A Minibinder Against Ribosomal Protein S3ae

A lone tryptophan sits on a short helix near the start of our target, offering a broad aromatic face and a ring NH that can donate a hydrogen bond. The target is the 30S ribosomal protein S3ae from Candidatus Altarchaeota, possibly just one domain of it.

Target sequence: MAKKTVTSWKSKKLYILQAPDNFDKKEIGTTLSADPEKLAGRTVQVSLGDLMNDRSKNYLNLRFEVYDVKGDKALTRFKKFFIPTGYLRSKVRKKTLKIDYGREMEVEGDMMRFKIMVLSRHKVSEVQKADIKKSITRILEKHTDSRDKVLQAALFGKLGTEIYKDIKKICPVTRVEVYQIEMLR

Starting minibinder, 90 residues: SREEEKRRRRRRLYRNMRGLIRLYREEEGEDPSAEVVGLMFLMLAHGFGESRFLTEEELSRVLKRALREEGVDVPDEEIRRIVREAKAAA

This is the structural model for those sequences.
């Protein structure tokens, strides 16, 4: 058994997992396979901090999925980013109202799921909540023409800031966080 | 700087070694033997030139840490042999 397993693994080839073009095709991991056709569908998770060599971004996690192989490179596409629940909870103080917003929408022909959290230390009426959600929807609909641009805007805080600036016209809020974007098939 | 580069290379080697251990468990349903660990480590250390850039002591620490974090038992004598092979093959 051990000798057969060693022989099998010795025959495997090393593949470098490569991030998409919008992450500068950076190396994000390695894997082994005897058959490059078996690589499709494998996933890898890295922090944005690792991608950028910036530890302040370690709280942002990215998941990539292999879709093709060229030579010794396994090419990946974006699947998901998220902020861990523990990190998000550390930003929520006592007596903080949380408005959770989720929306699936088509961006450049791909279905994407957005999860956004709005925090307020003030009471928010049901009318204000509805207006907040309408505002978020309207803003997201401005970002349907480029998958890569809306992802960058979310990862680097521009989308959250854009939403915050619009929502503060409705009621005082303390924070807007785009905490997850997921590719749905 | 050279120290930043060493830290980057150690972090990469550590991450990739843990990734291969996990892949092995997924495919084989068991922990890799010392021989398989050696094969994985050699492939990684050569694939990125880590064996030329890092000292035996640094390679040993990375391998020990990766094995400990994954809960894979490899005797210290075998770890020394694996690291020497990775350095010698460079």
């Amino acid at each position: 058994m051990a000798k057969k397993t060693v022989t099998s693994w010795k025959s495997k080839k090393l593949y470098i997992l490569q991030a998409p073009d919008n992450f500068d095709k950076k190396e994000i991991g390695t894997t082994l396979s005897a058959d490059p056709e078996k690589l499709a569908g494998r996933t890898v998770q890295v922090s944005l901090g690792d991608l950028m060599n910036d530890r302040s971004k370690n709280y942002l996690n990215l998941r990539f999925e292999v879709y093709d192989v060229k030579g010794d490179k396994a090419l990946t596409r974006f699947k998901k980013f998220f902020i861990p629940t523990g990190y998000l909870r550390s930003k929520v103080r006592k007596k903080t109202l949380k408005i959770d917003y989720g929306r699936e929408m088509e961006v450049e022909g791909d279905m994407m799921r957005f999860k956004i959290m709005v925090l307020s230390r003030h009471k928010v009426s049901e009318v204000q909540k509805a207006d907040i959600k309408k505002s978020i929807t309207r803003i997201l609909e401005k970002h349907t023409d480029s998958r890569d641009k809306v992802l960058q805007a979310a990862l680097f805080g521009k989308l959250g800031t854009e939403i915050y600036k619009d929502i503060k016209k409705i009621c005082p809020v303390t924070r807007v966080e785009v905490y997850q974007i997921e590719m749905l098939r | 700087s050279r120290e930043e580069e060493k830290r980057r290379r150690r972090r990469r080697l550590y991450r990739n070694m843990r990734g291969l251990i996990r892949l092995y468990r997924e495919e084989e349903g068991e922990d890799p033997s010392a021989e398989v660990v050696g094969l994985m480590f050699l492939m990684l250390a050569h694939g990125f030139g880590e064996s030329r850039f890092l000292t035996e002591e640094e390679l040993s620490r990375v391998l020990k840490r990766a094995l400990r974090e994954e809960g894979v038992d490899v005797p210290d004598e075998e770890i020394r042999r694996i690291v020497r092979e990775a350095k010698a093959a460079a």

All structures and binding effects here came from computationally modelling and assessing interfaces, not from measurement. The binder laid its first two helices across that tryptophan, Trp9, and the neighbouring strands. Each design was made from the running best and compared with it.

The first design changed glutamate 27 to tyrosine and glutamate 35 to lysine. Glu27 had touched the target's Trp9 and formed salt bridges with its Lys12 and Arg42, while Glu35 had touched its Val6. Predicted affinity decreased sharply. No reliable pose emerged. Removing two acids near a basic surface may have hurt, though their effects could not be separated.

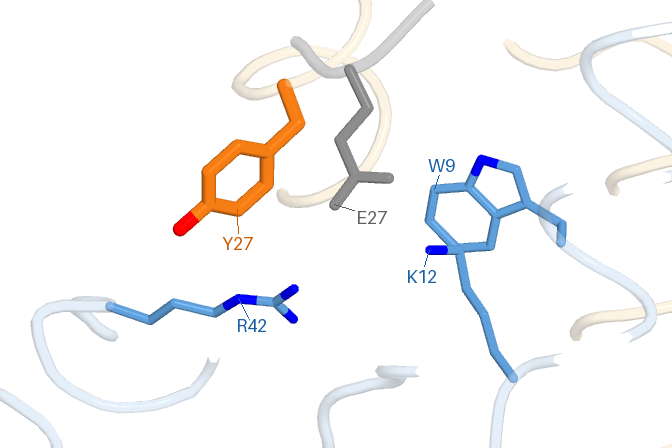
Glutamate 27 to tyrosine beside target Trp9, Lys12 and Arg42, with old side chains gray, new ones orange and target residues blue. Only one of the repeated predictions is pictured each time, with dashes for its possible hydrogen bonds; some don't hold up in repeat predictions, and the text doesn't count them.

Next came tyrosine 24 to phenylalanine with glutamate 27 to arginine. Tyr24 had rested against the target's Thr5 and Trp9, near Glu27's salt bridges. Under this variant, the interaction was predicted to be disfavoured. The pose was uncertain. Arginine facing two positive residues was a plausible cause, but the missing hydroxyl could also have mattered.

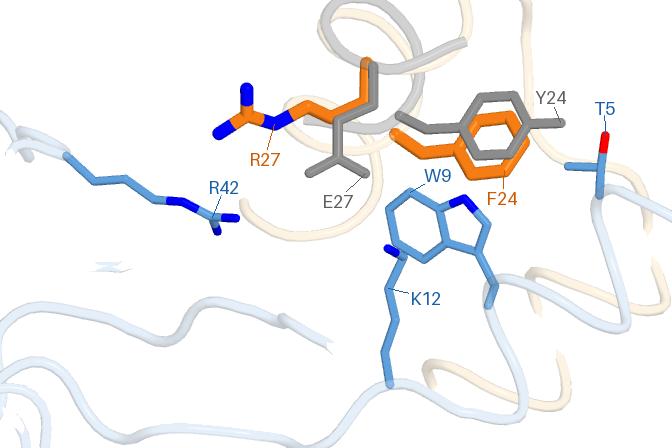
Tyrosine 24 to phenylalanine and glutamate 27 to arginine, with target Thr5, Trp9, Lys12 and Arg42.

The binder's Leu23 lay against the target's Trp9 and Leu32. The design bearing leucine 23 to asparagine was expected to bind less tightly than the running best. It had no dependable pose. Perhaps this short amide gave up hydrophobic contact without reaching a polar partner.

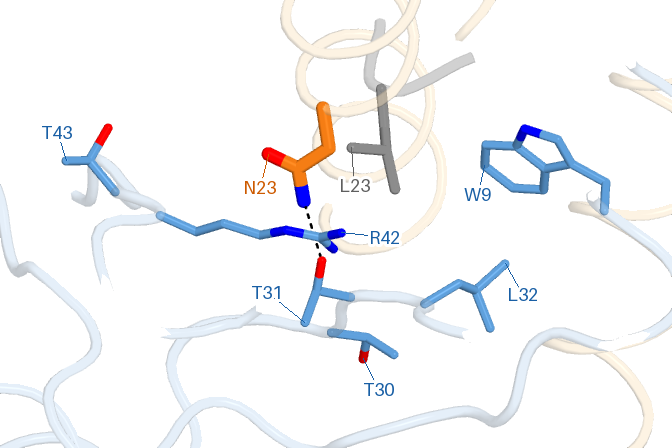
Leucine 23 to asparagine, with target residues including Trp9, Thr31 and Leu32.

On the second helix, Met43 also touched the target's Leu32. Once methionine 43 to glutamine was made, the modelled interaction was undermined. Glutamine kept that contact and hydrogen-bonded to the backbone of target Lys12. Other polar contacts appeared, but binder Leu23, Leu39 and Phe48 each lost a nonpolar one, apparently a poor exchange.

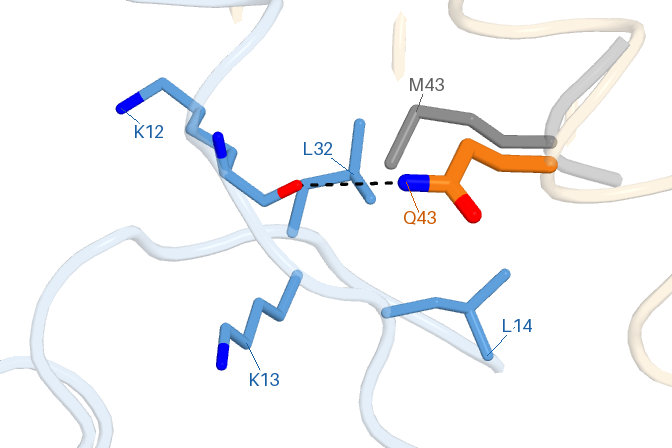
Methionine 43 to glutamine, with target Lys12, Lys13, Leu14 and Leu32.

Then came valine 36 to isoleucine with leucine 39 to valine. Val36 had touched the target's Val6, and Leu39 its Trp9 and Lys10. Computed affinity increased. Ile36 reached Thr5, Val6 and Trp9, while Val39 kept only Lys10. Redistributing bulk may have fitted the target helix better, though neither substitution could take sole credit. Both were carried forward.

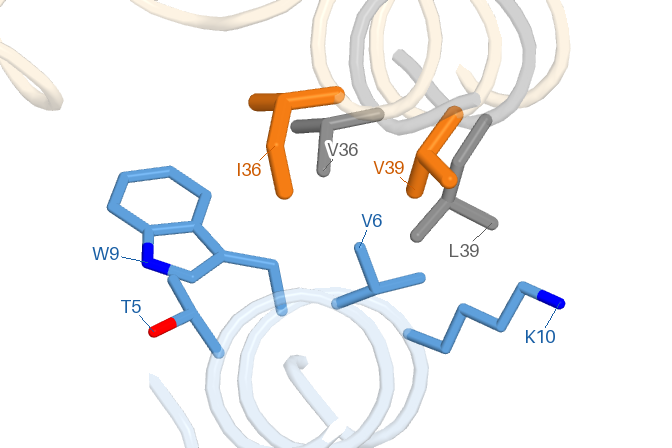
Valine 36 to isoleucine and leucine 39 to valine, with target Thr5, Val6, Trp9 and Lys10.

The binder's Glu28 lay against target Trp9 and hydrogen-bonded to it. With glutamate 28 to glutamine, the interaction was predicted to be disfavoured. The amide merely grazed Thr5 and Trp9, and binder Glu27 lost the ring too. A carboxylate was probably the better acceptor here.

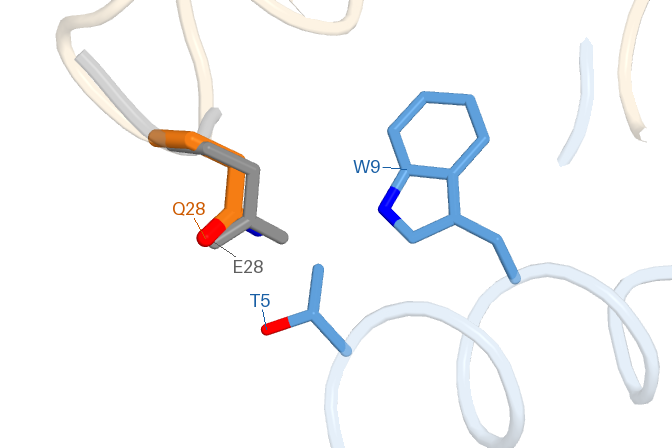
Glutamate 28 to glutamine, with target Thr5 and Trp9.

Tyrosine 24 to serine replaced the ring lying against the target's Thr5 and Trp9. This binder was modelled as engaging less tightly than the running best. Serine still touched Trp9 but not Thr5, and binder Glu27 lost Trp9. So small a side chain likely left this corner underfilled.

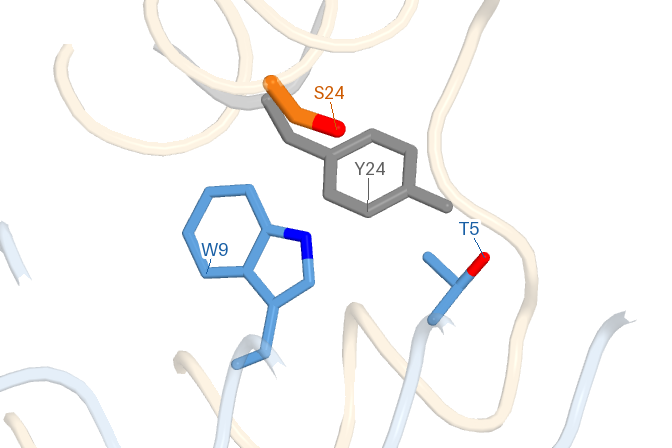
Tyrosine 24 to serine, with target Thr5 and Trp9.

Glutamate 28 to leucine put a hydrocarbon in place of target Trp9's hydrogen-bond partner. The predicted interaction was severely undermined. No trustworthy pose was found, suggesting that hydrophobic bulk could not replace the polar bond.

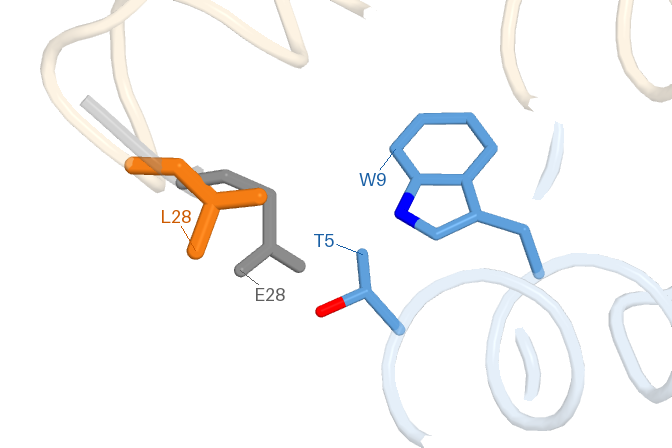
Glutamate 28 to leucine, with target Thr5 and Trp9.

Another design paired arginine 12 to phenylalanine with glutamate 27 to aspartate. Arg12 had formed a salt bridge with the target's own Glu27, and the binder's Glu27 with target Lys12 and Arg42. Expected affinity fell steeply. The pose was unresolved. One substitution removed a charge and the other shortened a charge's reach, and either might have been responsible.

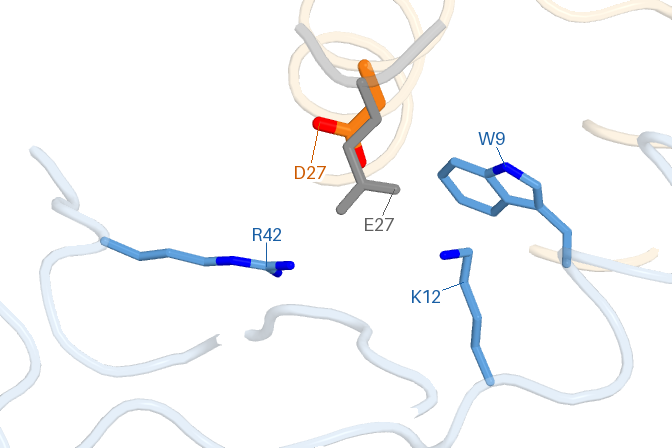
Glutamate 27 to aspartate, with target Trp9, Lys12 and Arg42.

Glutamate 28 to aspartate shortened the acid that bonded to target Trp9 by one carbon. Under this variant, the computed interaction was strongly disfavoured. The hydrogen bond survived, but neither Asp28 nor binder Glu27 lay against the ring. The position seemed to need glutamate's length as well as its charge.

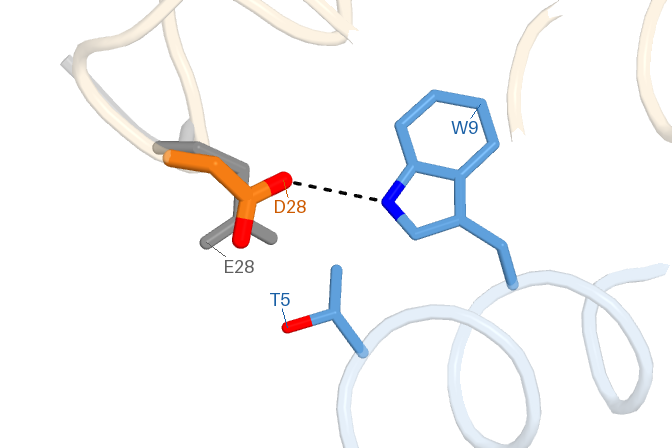
Glutamate 28 to aspartate, with target Thr5 and Trp9.

The binder's Ile36 touched the target's Thr5, Val6 and Trp9. The design bearing isoleucine 36 to leucine was predicted to bind about as tightly as the running best. Leucine kept Val6 and Trp9, which apparently sufficed. Isoleucine stayed.

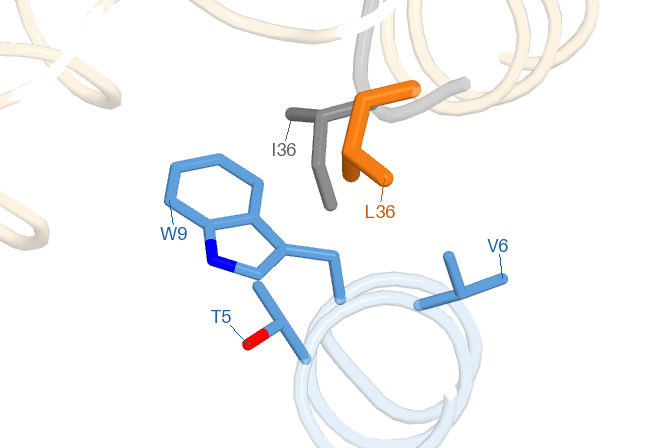
Isoleucine 36 to leucine, with target Thr5, Val6 and Trp9.

Gly47, on the binder's second helix, had no consistent contact with the target. Once glycine 47 to lysine was made, the modelled interaction was strengthened. Lysine lay along the target's Leu14 and Ile16 and formed a salt bridge with its Asp72. Binder Leu44 gained Leu14, although Met40 lost Trp9. A greasy stem with a charged tip seemed to suit this spot, and Lys47 was carried forward.

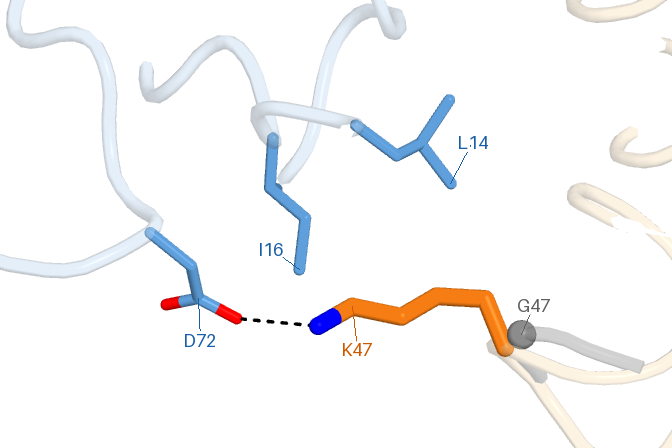
Glycine 47 to lysine, with target Leu14, Ile16 and Asp72.

Arginine 12 to histidine came with glutamate 35 to tyrosine. The old residues had met the target's Glu27 and Val6, respectively. Predicted affinity decreased greatly. Histidine offered a hydrogen bond in place of the salt bridge, and tyrosine still touched Val6. Despite gains elsewhere, binder Ile36 lost Thr5 and Trp9, and Lys47 lost Ile16. The weaker charge pairing may have contributed, but neither substitution was tested alone.

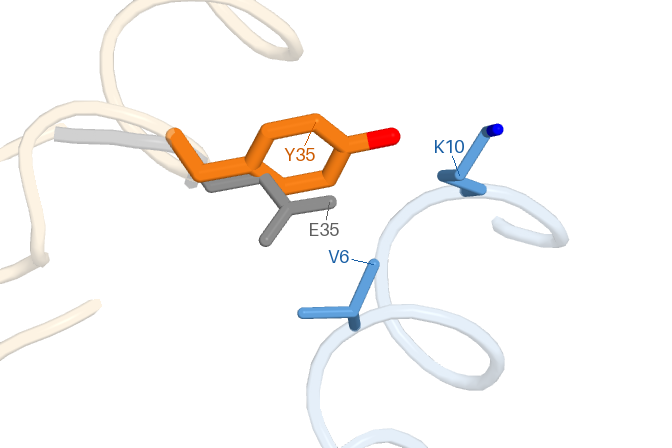
Glutamate 35 to tyrosine, with target Val6 and Lys10.

Glutamate 28 to aspartate was then combined with isoleucine 36 to valine. Both old residues had touched target Trp9, and Ile36 also Thr5 and Val6. The interaction was expected to be heavily disfavoured. Asp28 again kept only the hydrogen bond, binder Glu27 lost Trp9, and Val36 reached only Val6. Aspartate alone had been very costly, so valine's share was unclear.

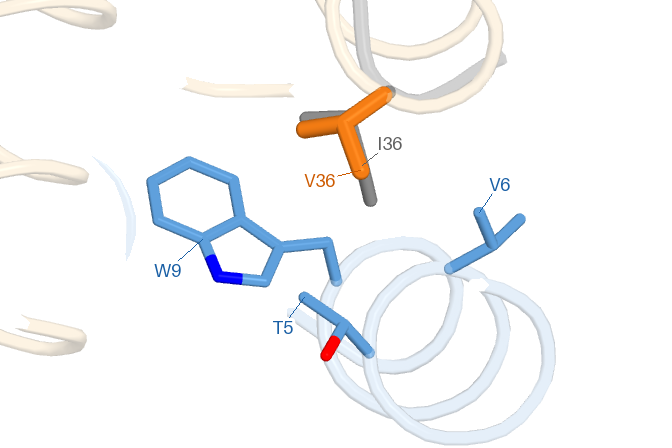
Isoleucine 36 to valine, with target Thr5, Val6 and Trp9.

Isoleucine 36 to glutamate swapped a hydrocarbon touching target Thr5, Val6 and Trp9 for an acid. This binder was computed to engage about as tightly as the running best. Glutamate touched Thr5 and Val6, hydrogen-bonded to Thr5 and formed a salt bridge with target Lys3, while binder Val39 and Met40 picked up Trp9. These gains seemingly offset the lost packing, and isoleucine was retained.

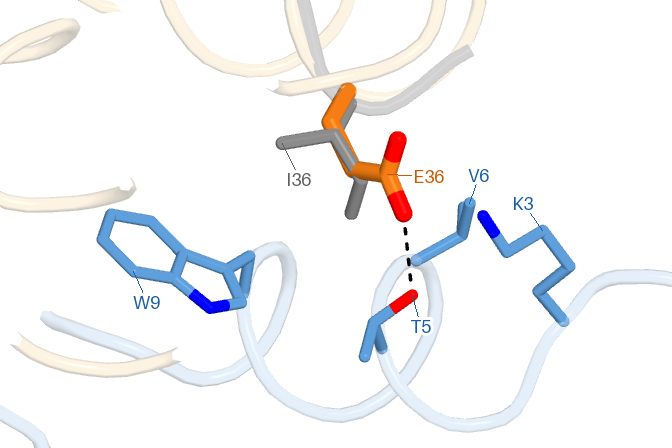
Isoleucine 36 to glutamate, with target Lys3, Thr5, Val6 and Trp9.

Leucine 23 to glutamine revisited the side chain lying against the target's Trp9 and Leu32. With this substitution, the predicted interaction was strengthened. Glutamine kept Trp9 and hydrogen-bonded to target Thr31 and the backbone of Leu32, although binder Glu27 lost its bridge to Lys12 and Ile36 lost Thr5. One carbon longer than asparagine, it could probably reach polar partners that the shorter amide could not. Gln23 was kept.

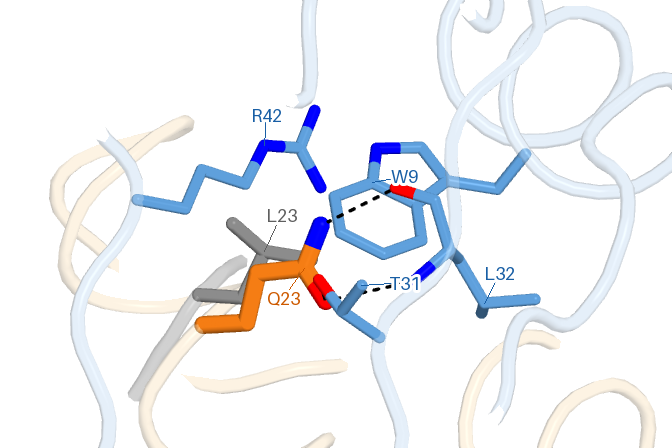
Leucine 23 to glutamine, with target Trp9, Thr31, Leu32 and Arg42.

That design, carrying Gln23, Ile36, Val39 and Lys47, was the overall best. It had a confidently modelled interface and was predicted to bind far better than the start.

Final sequence: SREEEKRRRRRRLYRNMRGLIRQYREEEGEDPSAEIVGVMFLMLAHKFGESRFLTEEELSRVLKRALREEGVDVPDEEIRRIVREAKAAA

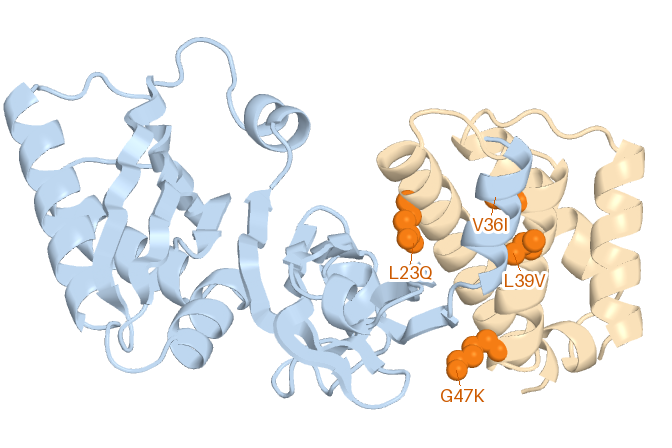
The final complex, with the target pale blue, the binder pale orange and side chains that differ from the start as orange spheres.

So what did this target want? The predictions favoured surrounding its Trp9 with a full-length glutamate at binder position 28, a large side chain such as tyrosine at 24, and a glutamine at 23 that also bonded to the neighbouring strand. Position 36 was forgiving, accepting isoleucine, leucine or glutamate alongside Val39. Over the strands, they favoured methionine at 43 against target Leu32, and lysine at 47 spanning target Leu14 and Ile16 to reach Asp72.

Binder Arg12 and Glu27, paired with target Glu27 and Arg42, looked worth keeping, as did Glu35, although these were only ever changed in combinations. The predictions argued against shortening or neutralising Glu28, shrinking Tyr24 to serine, and placing asparagine at 23 or glutamine at 43. A hydrogen bond seemed to pay when the side chain making it also preserved the packing around the tryptophan.